Nanobody variants against a Vibrio UPF0231 family protein

The target is a UPF0231 family protein from Vibrio. Its site combines strands that offer backbone hydrogen bonds and nonpolar side chains with a neighboring stretch of helix and loop rich in acidic residues.

Target sequence: MDFEFTKNIFLGGYKATFPMEHLLMGRLLEDELAQDRTKIEQILAIAEQAKLQSIDELIWHGIELTVVFQDYEVQVTENAVYQEIETDLGEDLSLYDGESYASCGLEDFVELITKWREFIKQ

Starting nanobody (VHH) sequence: EVQLVESGGGLVQPGGSLRLSCAASGFLVQFQFVHWVRQAPGKGLEWIGRIYNNGSTDYNPSLKSLVTISRDNSKNTLYLQMNSLRAEDTATYYCARRTLRPPYIIYWGQGTTVTVSS

Modelled complex:
């Protein structure tokens, strides 16, 4: 999984640049976790639980993104995919195409979040 | 085995309040999205709301002022608090869990019946 972290010294922000198939990973880092140490530690704690049992789903829910851990894989999806009041329990499965999510292995995800945590300390 | 068991239903007077419980087993409620749904006699399913793993909640806009969903992780149990109950709130109330990855499965409880009557 290719990515690059940069710091905007003038504006003080941090960026995470990814190829198209992993754009949602960049949004997770920049917009959901950002510099919030509590959220970063929460998502890492869930990832550790996912190492202990891989059969059932474990979920981290953000403001615009949801992260699902299962079978040593991590999937990041926009919350809009899951929001439907009258059809929430009968959603059309065709909404899951390549543009609707990003995925990677669990170990790669933990490394990514850990590198982000260290990077934003600077 | 994933199971959901609702309880706390019964007869209540109009204007009254009631708290329903949903005891979960086979999974931990803090790592899942769990929904409350109801079905009035002779009607279809009506979504009440959901609680996310982080404890935040979404509600059906028409019910938002009347209901509160909460969770006790130590008891692996969800709650539905209902206030200012009316006759039209008479229904069977269910908790449900829907998986977010294939095979997209919905786990239902057996339901608990609430009757709002003078």

Residues are numbered sequentially along each chain, not by an antibody scheme. Every structure and binding outcome here is a prediction from a modeled interface, not a measurement.

In the starting binder, CDR1 and CDR2 lie along target residues E57 to H61, while CDR3 reaches from target D56 across V68 and Q75 to L89 and L93. Each design is made from the template, meaning the best design so far, and compared with it.

The first design combines H35S in CDR1 with Y104D in CDR3. Binder H35 grazes target L89, and Y104 rests on target L93. Against the starting template, the predicted outcome is a wash. S35 has no steady contact and D104 only brushes L93, while binder V37 picks up L89. Neither original side chain seems essential here, and the template stays.

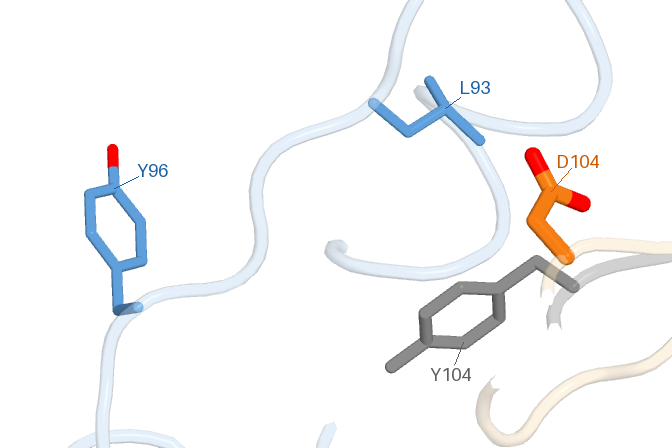
Y104D near target L93 and Y96, with the old side chain gray, the new one orange and target residues blue. In every panel, a dashed line is a polar contact in that particular model; a bond that most other predictions lack is treated as absent in the text.

F33L changes a CDR1 ring lying against target I59, H61 and T66, and R97D reverses a CDR3 charge paired with target D56. Given both, the binder is predicted to bind worse. No reliable pose emerges, so contacts cannot explain the loss, though an aspartate near D56 could be repelled.

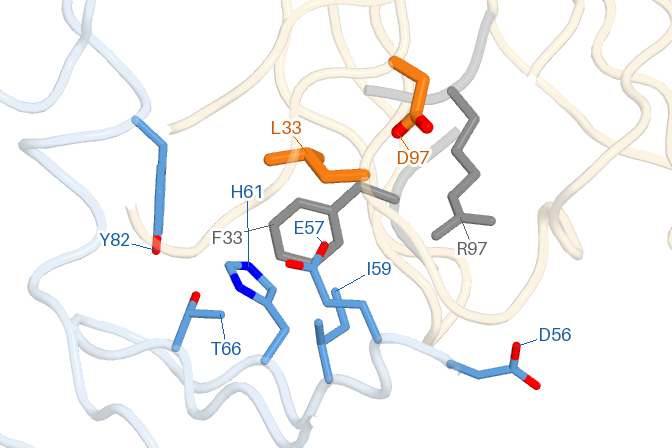
F33L and R97D with target D56, I59, H61 and T66.

F33W enlarges that same ring, and R50Y replaces a CDR2 arginine that skims target Y82 and Q83. In this variant, the modeled hold on the target is stronger. W33 keeps the phenylalanine's contacts and adds target Y82, while Y50 lies against target E86 and hydrogen bonds to it. The broader indole plausibly covers the patch better, but either mutation could contribute. This design becomes the template.

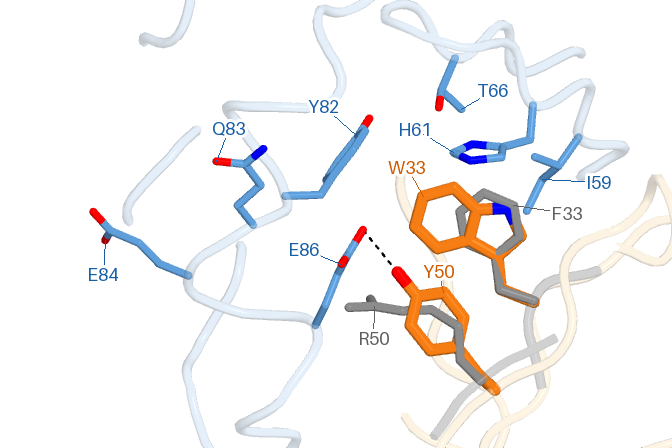
F33W and R50Y with target I59, H61, T66, Y82 and E86.

R98Y and R101H replace two CDR3 arginines. R98 hydrogen bonds to the target backbone at I85, D88, L89 and E91. R101 bonds to target E57, Q70 and Q75 and forms a salt bridge with E73. The computed result is a large loss, and the binder cannot be placed with confidence. The rings may be unable to reproduce the arginines' long polar reach.

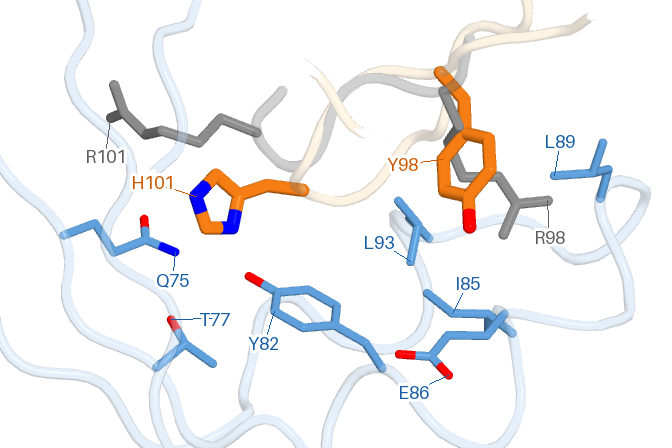
R98Y and R101H laid onto the template's pose, near target Q75, I85, L89 and L93.

F31Y adds a hydroxyl to a CDR1 ring touching target I46, Q49 and L58. N53D alters a CDR2 residue bonded to the backbone of target I59 and H61. With these mutations, the binder is expected to bind better. Y31 keeps the same contacts, and D53 still sits against target I59, W60 and H61 but loses the bond to I59. The contacts do not explain the gain. Both mutations enter the template.

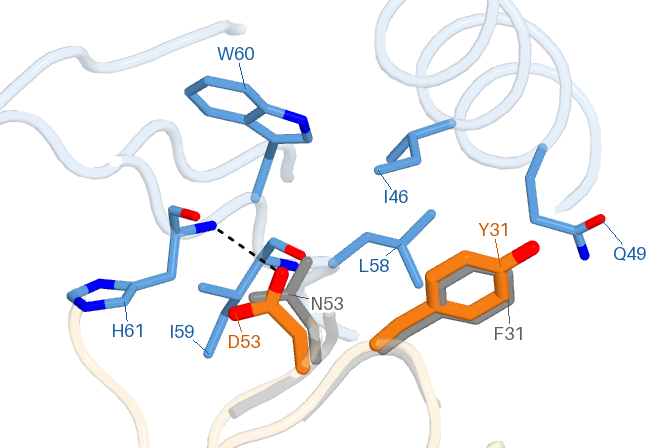
F31Y and N53D with target I46, Q49, L58, I59, W60 and H61.

Y52W enlarges a CDR2 ring resting on target H61, and P102V replaces a CDR3 proline that grazes target Q70. The predicted hold is about unchanged. W52 still meets H61, and the V102 backbone bonds to target Q75. The pose shifts, giving W33 contacts with target N79 and Q83 while Y31 loses I46, L58 and I59. These changes may offset each other, and neither mutation is kept.

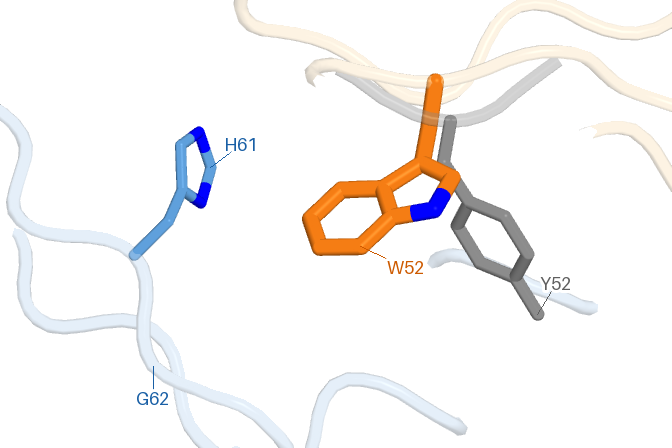
Y52W near target H61 and G62, with the old binder laid onto the new pose.

R97D and R101Y replace the arginines paired with target D56 and E73, respectively. Relative to the template, the prediction is a large loss, with no dependable pose. Removing two salt bridges and adding an acid beside an acidic surface is a plausible cause.

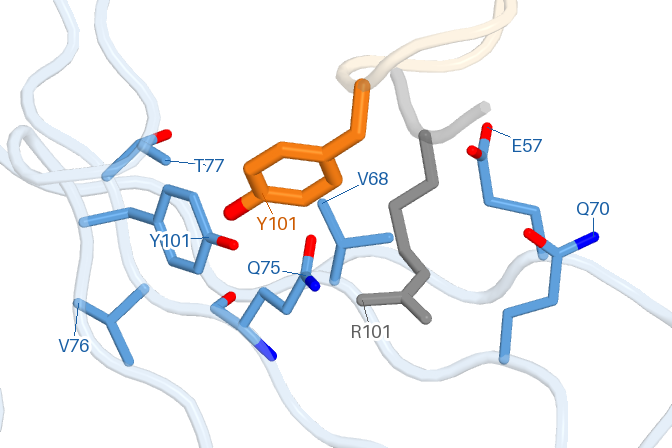
R101Y with target E57, V68, Q70 and Q75.

Y31R changes the ring against target I46, Q49 and L58, and L100D changes a CDR3 leucine set among target I59, V68 and Y82. Given this pair, the binder is predicted to bind far worse. Its placement is uncertain, but burying an aspartate in the leucine's nonpolar surroundings would probably be costly.

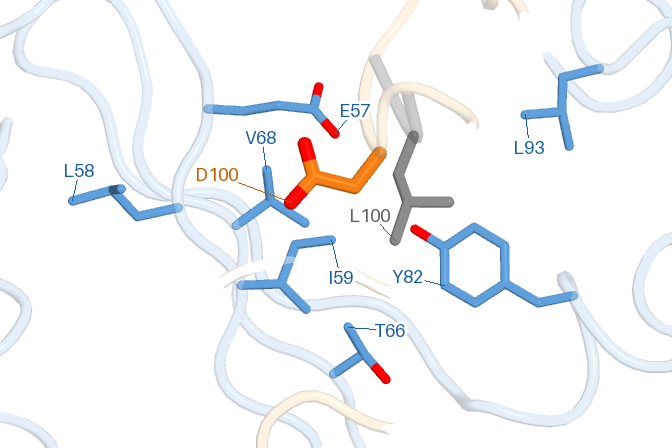
L100D laid onto the template's pose, near target I59, V68 and Y82.

Q32K replaces a CDR1 glutamine bonded to the backbone of target E57. R98V shortens the arginine that lies along target I85, L89 and L93 and bonds to the backbone there. The modeled hold is much weaker. K32 touches E57 without the hydrogen bond, V98 scarcely reaches its neighbors, and Y31 loses its backbone bond to target I59. Lost backbone bonds on both sides of the site may be responsible.

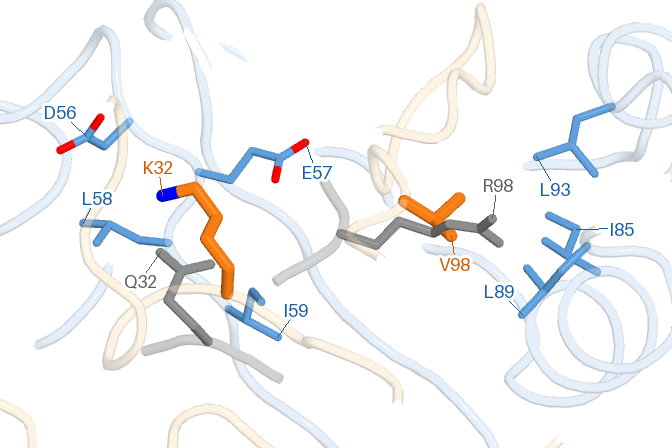
R98V and Q32K with target E57, I85, L89 and L93.

H35S comes next with Y104R. In this template H35 contacts target E86 and L89, and Y104 lies on target L93, S94 and D97, hydrogen bonding to the last. The computed outcome is a wash. S35 makes no steady contact and R104 keeps only L93, so the lost contacts appear dispensable in this setting. The template stays.

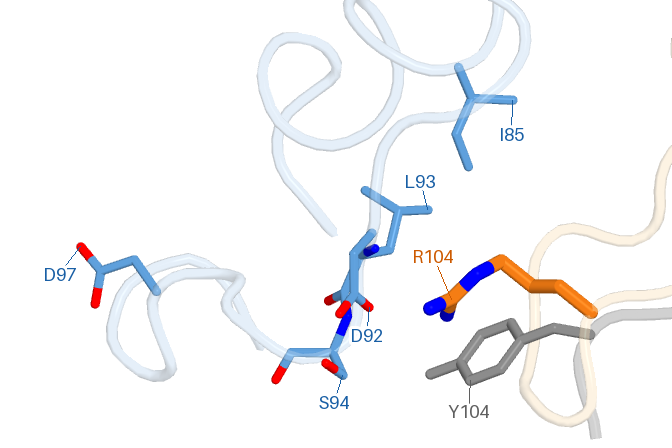
Y104R with target L93, S94 and D97.

Y50R restores the starting arginine in place of the tyrosine bonded to target E86, and A96L enlarges a CDR3 alanine that grazes target L89. With both, the binder is expected to bind better. R50 touches E86 without the hydrogen bond, and L96 has no steady target contact. Target L89 now meets binder W47 instead of H35 and W108. The contacts give no clear cause, although L96 might reshape the binder's own packing and R50 might suit the acidic surface. Both are carried forward.

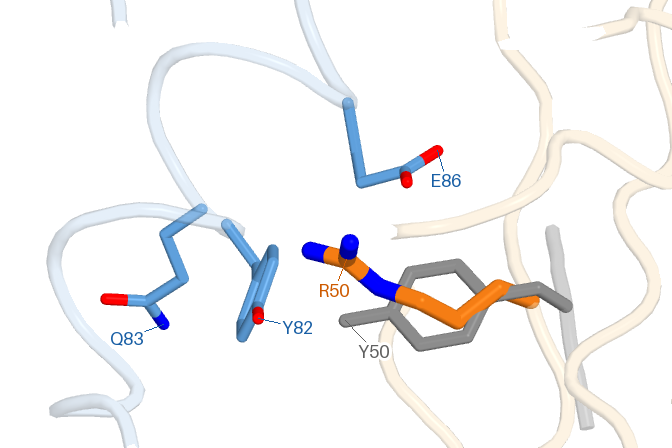
Y50R with target Y82, Q83 and E86.

H35S and Y104P replace a histidine now hydrogen bonded to target E86 and the tyrosine on target L93, S94 and D97. The predicted hold is weaker. Neither new residue makes steady contact, and framework residues V37 and W47 lose target L89. Since H35S is tolerated in earlier designs, proline may be the problem, or H35 may matter more in this template.

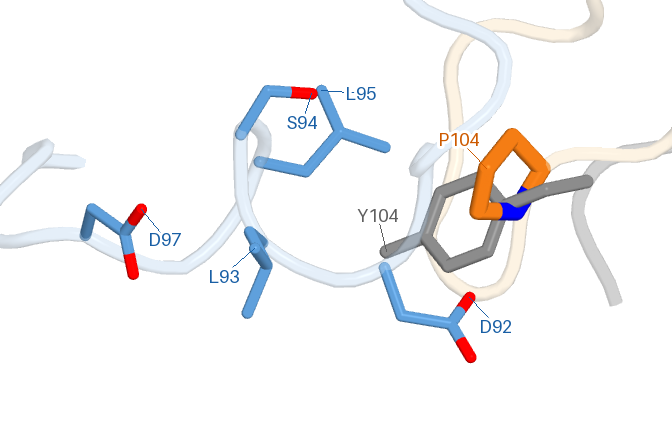
Y104P with target L93, S94 and D97.

R50G removes a side chain touching target E86, while Y104K replaces the same tyrosine. Against the template, the modeled outcome is a loss. G50 has no steady contact, K104 only brushes target D92, and H35 loses E86. Thinner coverage of the target's helix and loop stretch is a likely reason.

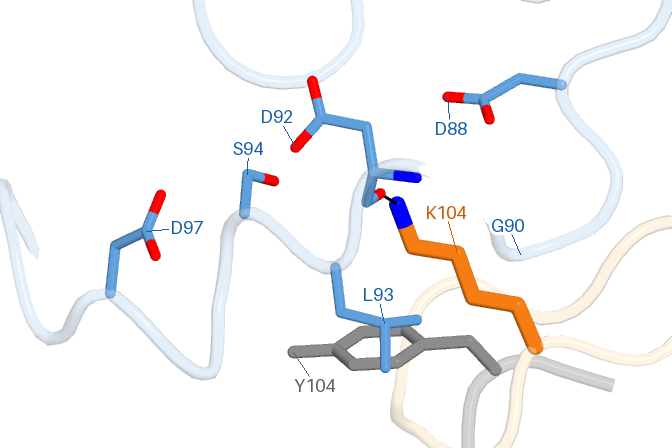
Y104K with target D92, L93, S94 and D97.

Y31K replaces the ring on target I46, Q49 and L58, and R98Y replaces the arginine bonded to the backbone of target I85 and E91. Given these, the binder is predicted to bind about as well. In a shifted pose, K31 makes little contact, but Y98 settles against target Y82, I85 and E86. Binder R50 and R97 gain salt bridges to target E86 and E57, respectively, which may compensate. The template is retained.

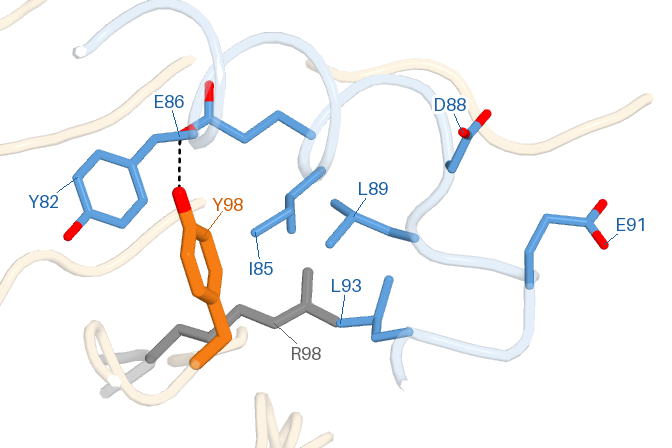
R98Y with target Y82, I85, E86, E91 and L93.

Q32N shortens the glutamine bonded to the backbone of target E57, and P102N replaces the proline skimming target Q70 and D97. The computed hold is much weaker. N32 keeps the bond, N102 has no steady contact, and H35 loses target E86. These changes hardly account for so large a loss, and altered loop shape may contribute.

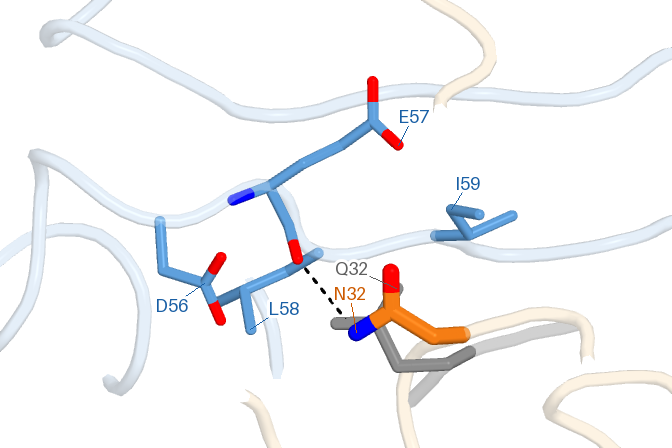
Q32N with target D56, E57, L58 and I59.

N54D changes a CDR2 asparagine bonded to the backbone of target H61, and P102D changes the same lightly touching proline. The predicted outcome is a loss. D54 only grazes H61, and D102 makes no steady contact. Aspartate lacks the amide's hydrogen bond donor, and two added negative charges may also suit this acidic target poorly.

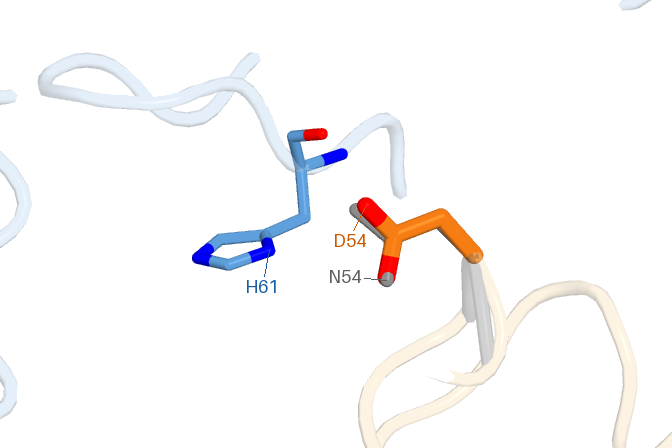
N54D beside target H61.

Y31F removes the hydroxyl from the ring on target I46, Q49 and L58, and N54D again replaces the amide bonded to target H61. With this pair, the binder is expected to bind worse. F31 keeps I46 and L58 but loses Q49, and D54 again lacks the bond. The repeat points toward N54D without isolating it.

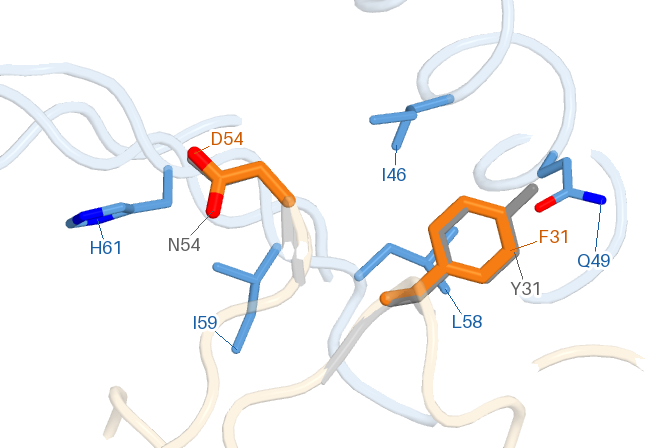
Y31F and N54D with target I46, Q49, L58 and H61.

Y52T shrinks the ring on target H61, and R101N shortens the arginine that reaches target Q70, E73 and Q75. The modeled hold is much weaker. T52 still touches H61, and N101 keeps target E57, V68 and Q75 but loses Q70 and the E73 salt bridge. Position 101 probably needs arginine's length and charge, though the smaller residue at 52 may add to the loss.

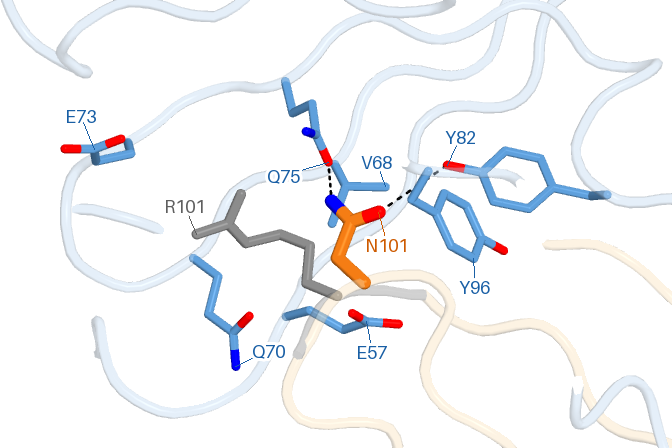
R101N with target E57, V68, Q70, E73 and Q75.

H35N and N54K replace the residues hydrogen bonded to target E86 and H61, respectively. Compared with the template, the prediction is a loss. Neither new side chain has a steady partner, and Y31 loses target I46, L58 and I59. Since lysine and aspartate at 54 both accompany losses, the missing amide bond is a likelier explanation than charge alone.

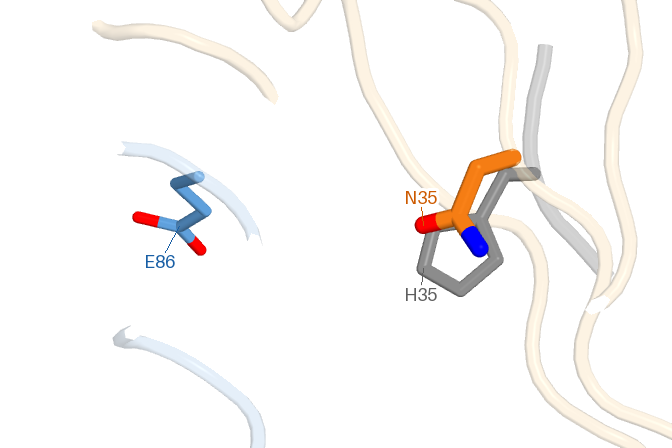
H35N beside target E86.

The best design overall is the template formed by Y50R and A96L. It differs from the start by F31Y, F33W, N53D and A96L, with position 50 back to arginine. It is predicted to bind far better than the start, and its interface is modeled with confidence.

Final sequence: EVQLVESGGGLVQPGGSLRLSCAASGFLVQYQWVHWVRQAPGKGLEWIGRIYDNGSTDYNPSLKSLVTISRDNSKNTLYLQMNSLRAEDTATYYCLRRTLRPPYIIYWGQGTTVTVSS

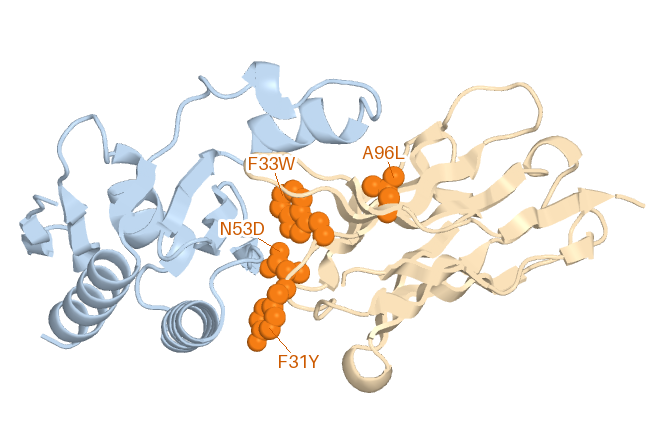
The final complex, with the target pale blue, the binder pale orange and side chains that differ from the start as orange spheres.

Along the target's strands, the predictions favor aromatic and nonpolar packing supported by backbone hydrogen bonds. Binder Y31 covers target I46, Q49 and L58, W33 spans target I59, H61, T66 and Y82, and L100 fills the patch around target V68. The amides of binder Q32 and N54 bond to the backbone of target E57 and H61, with D53 alongside. Toward the target's acids and loop backbone, the predictions favor arginine: R97 for D56, R101 for E73 and the nearby glutamines, and R98 for the backbone of I85 and E91. Binder H35 and Y104 add contacts that seem to matter more in the final template, where the framework also covers target L89.

Because the mutations come in pairs, these assignments are inferences, and a shifted pose can accommodate K31 with Y98. The most consistent warnings are against replacing binder R101 or N54. The predictions also discourage aspartate at binder positions 97 and 100, valine at 98, and asparagine or aspartate at 102, and they favor leaving the glutamine at 32 in place.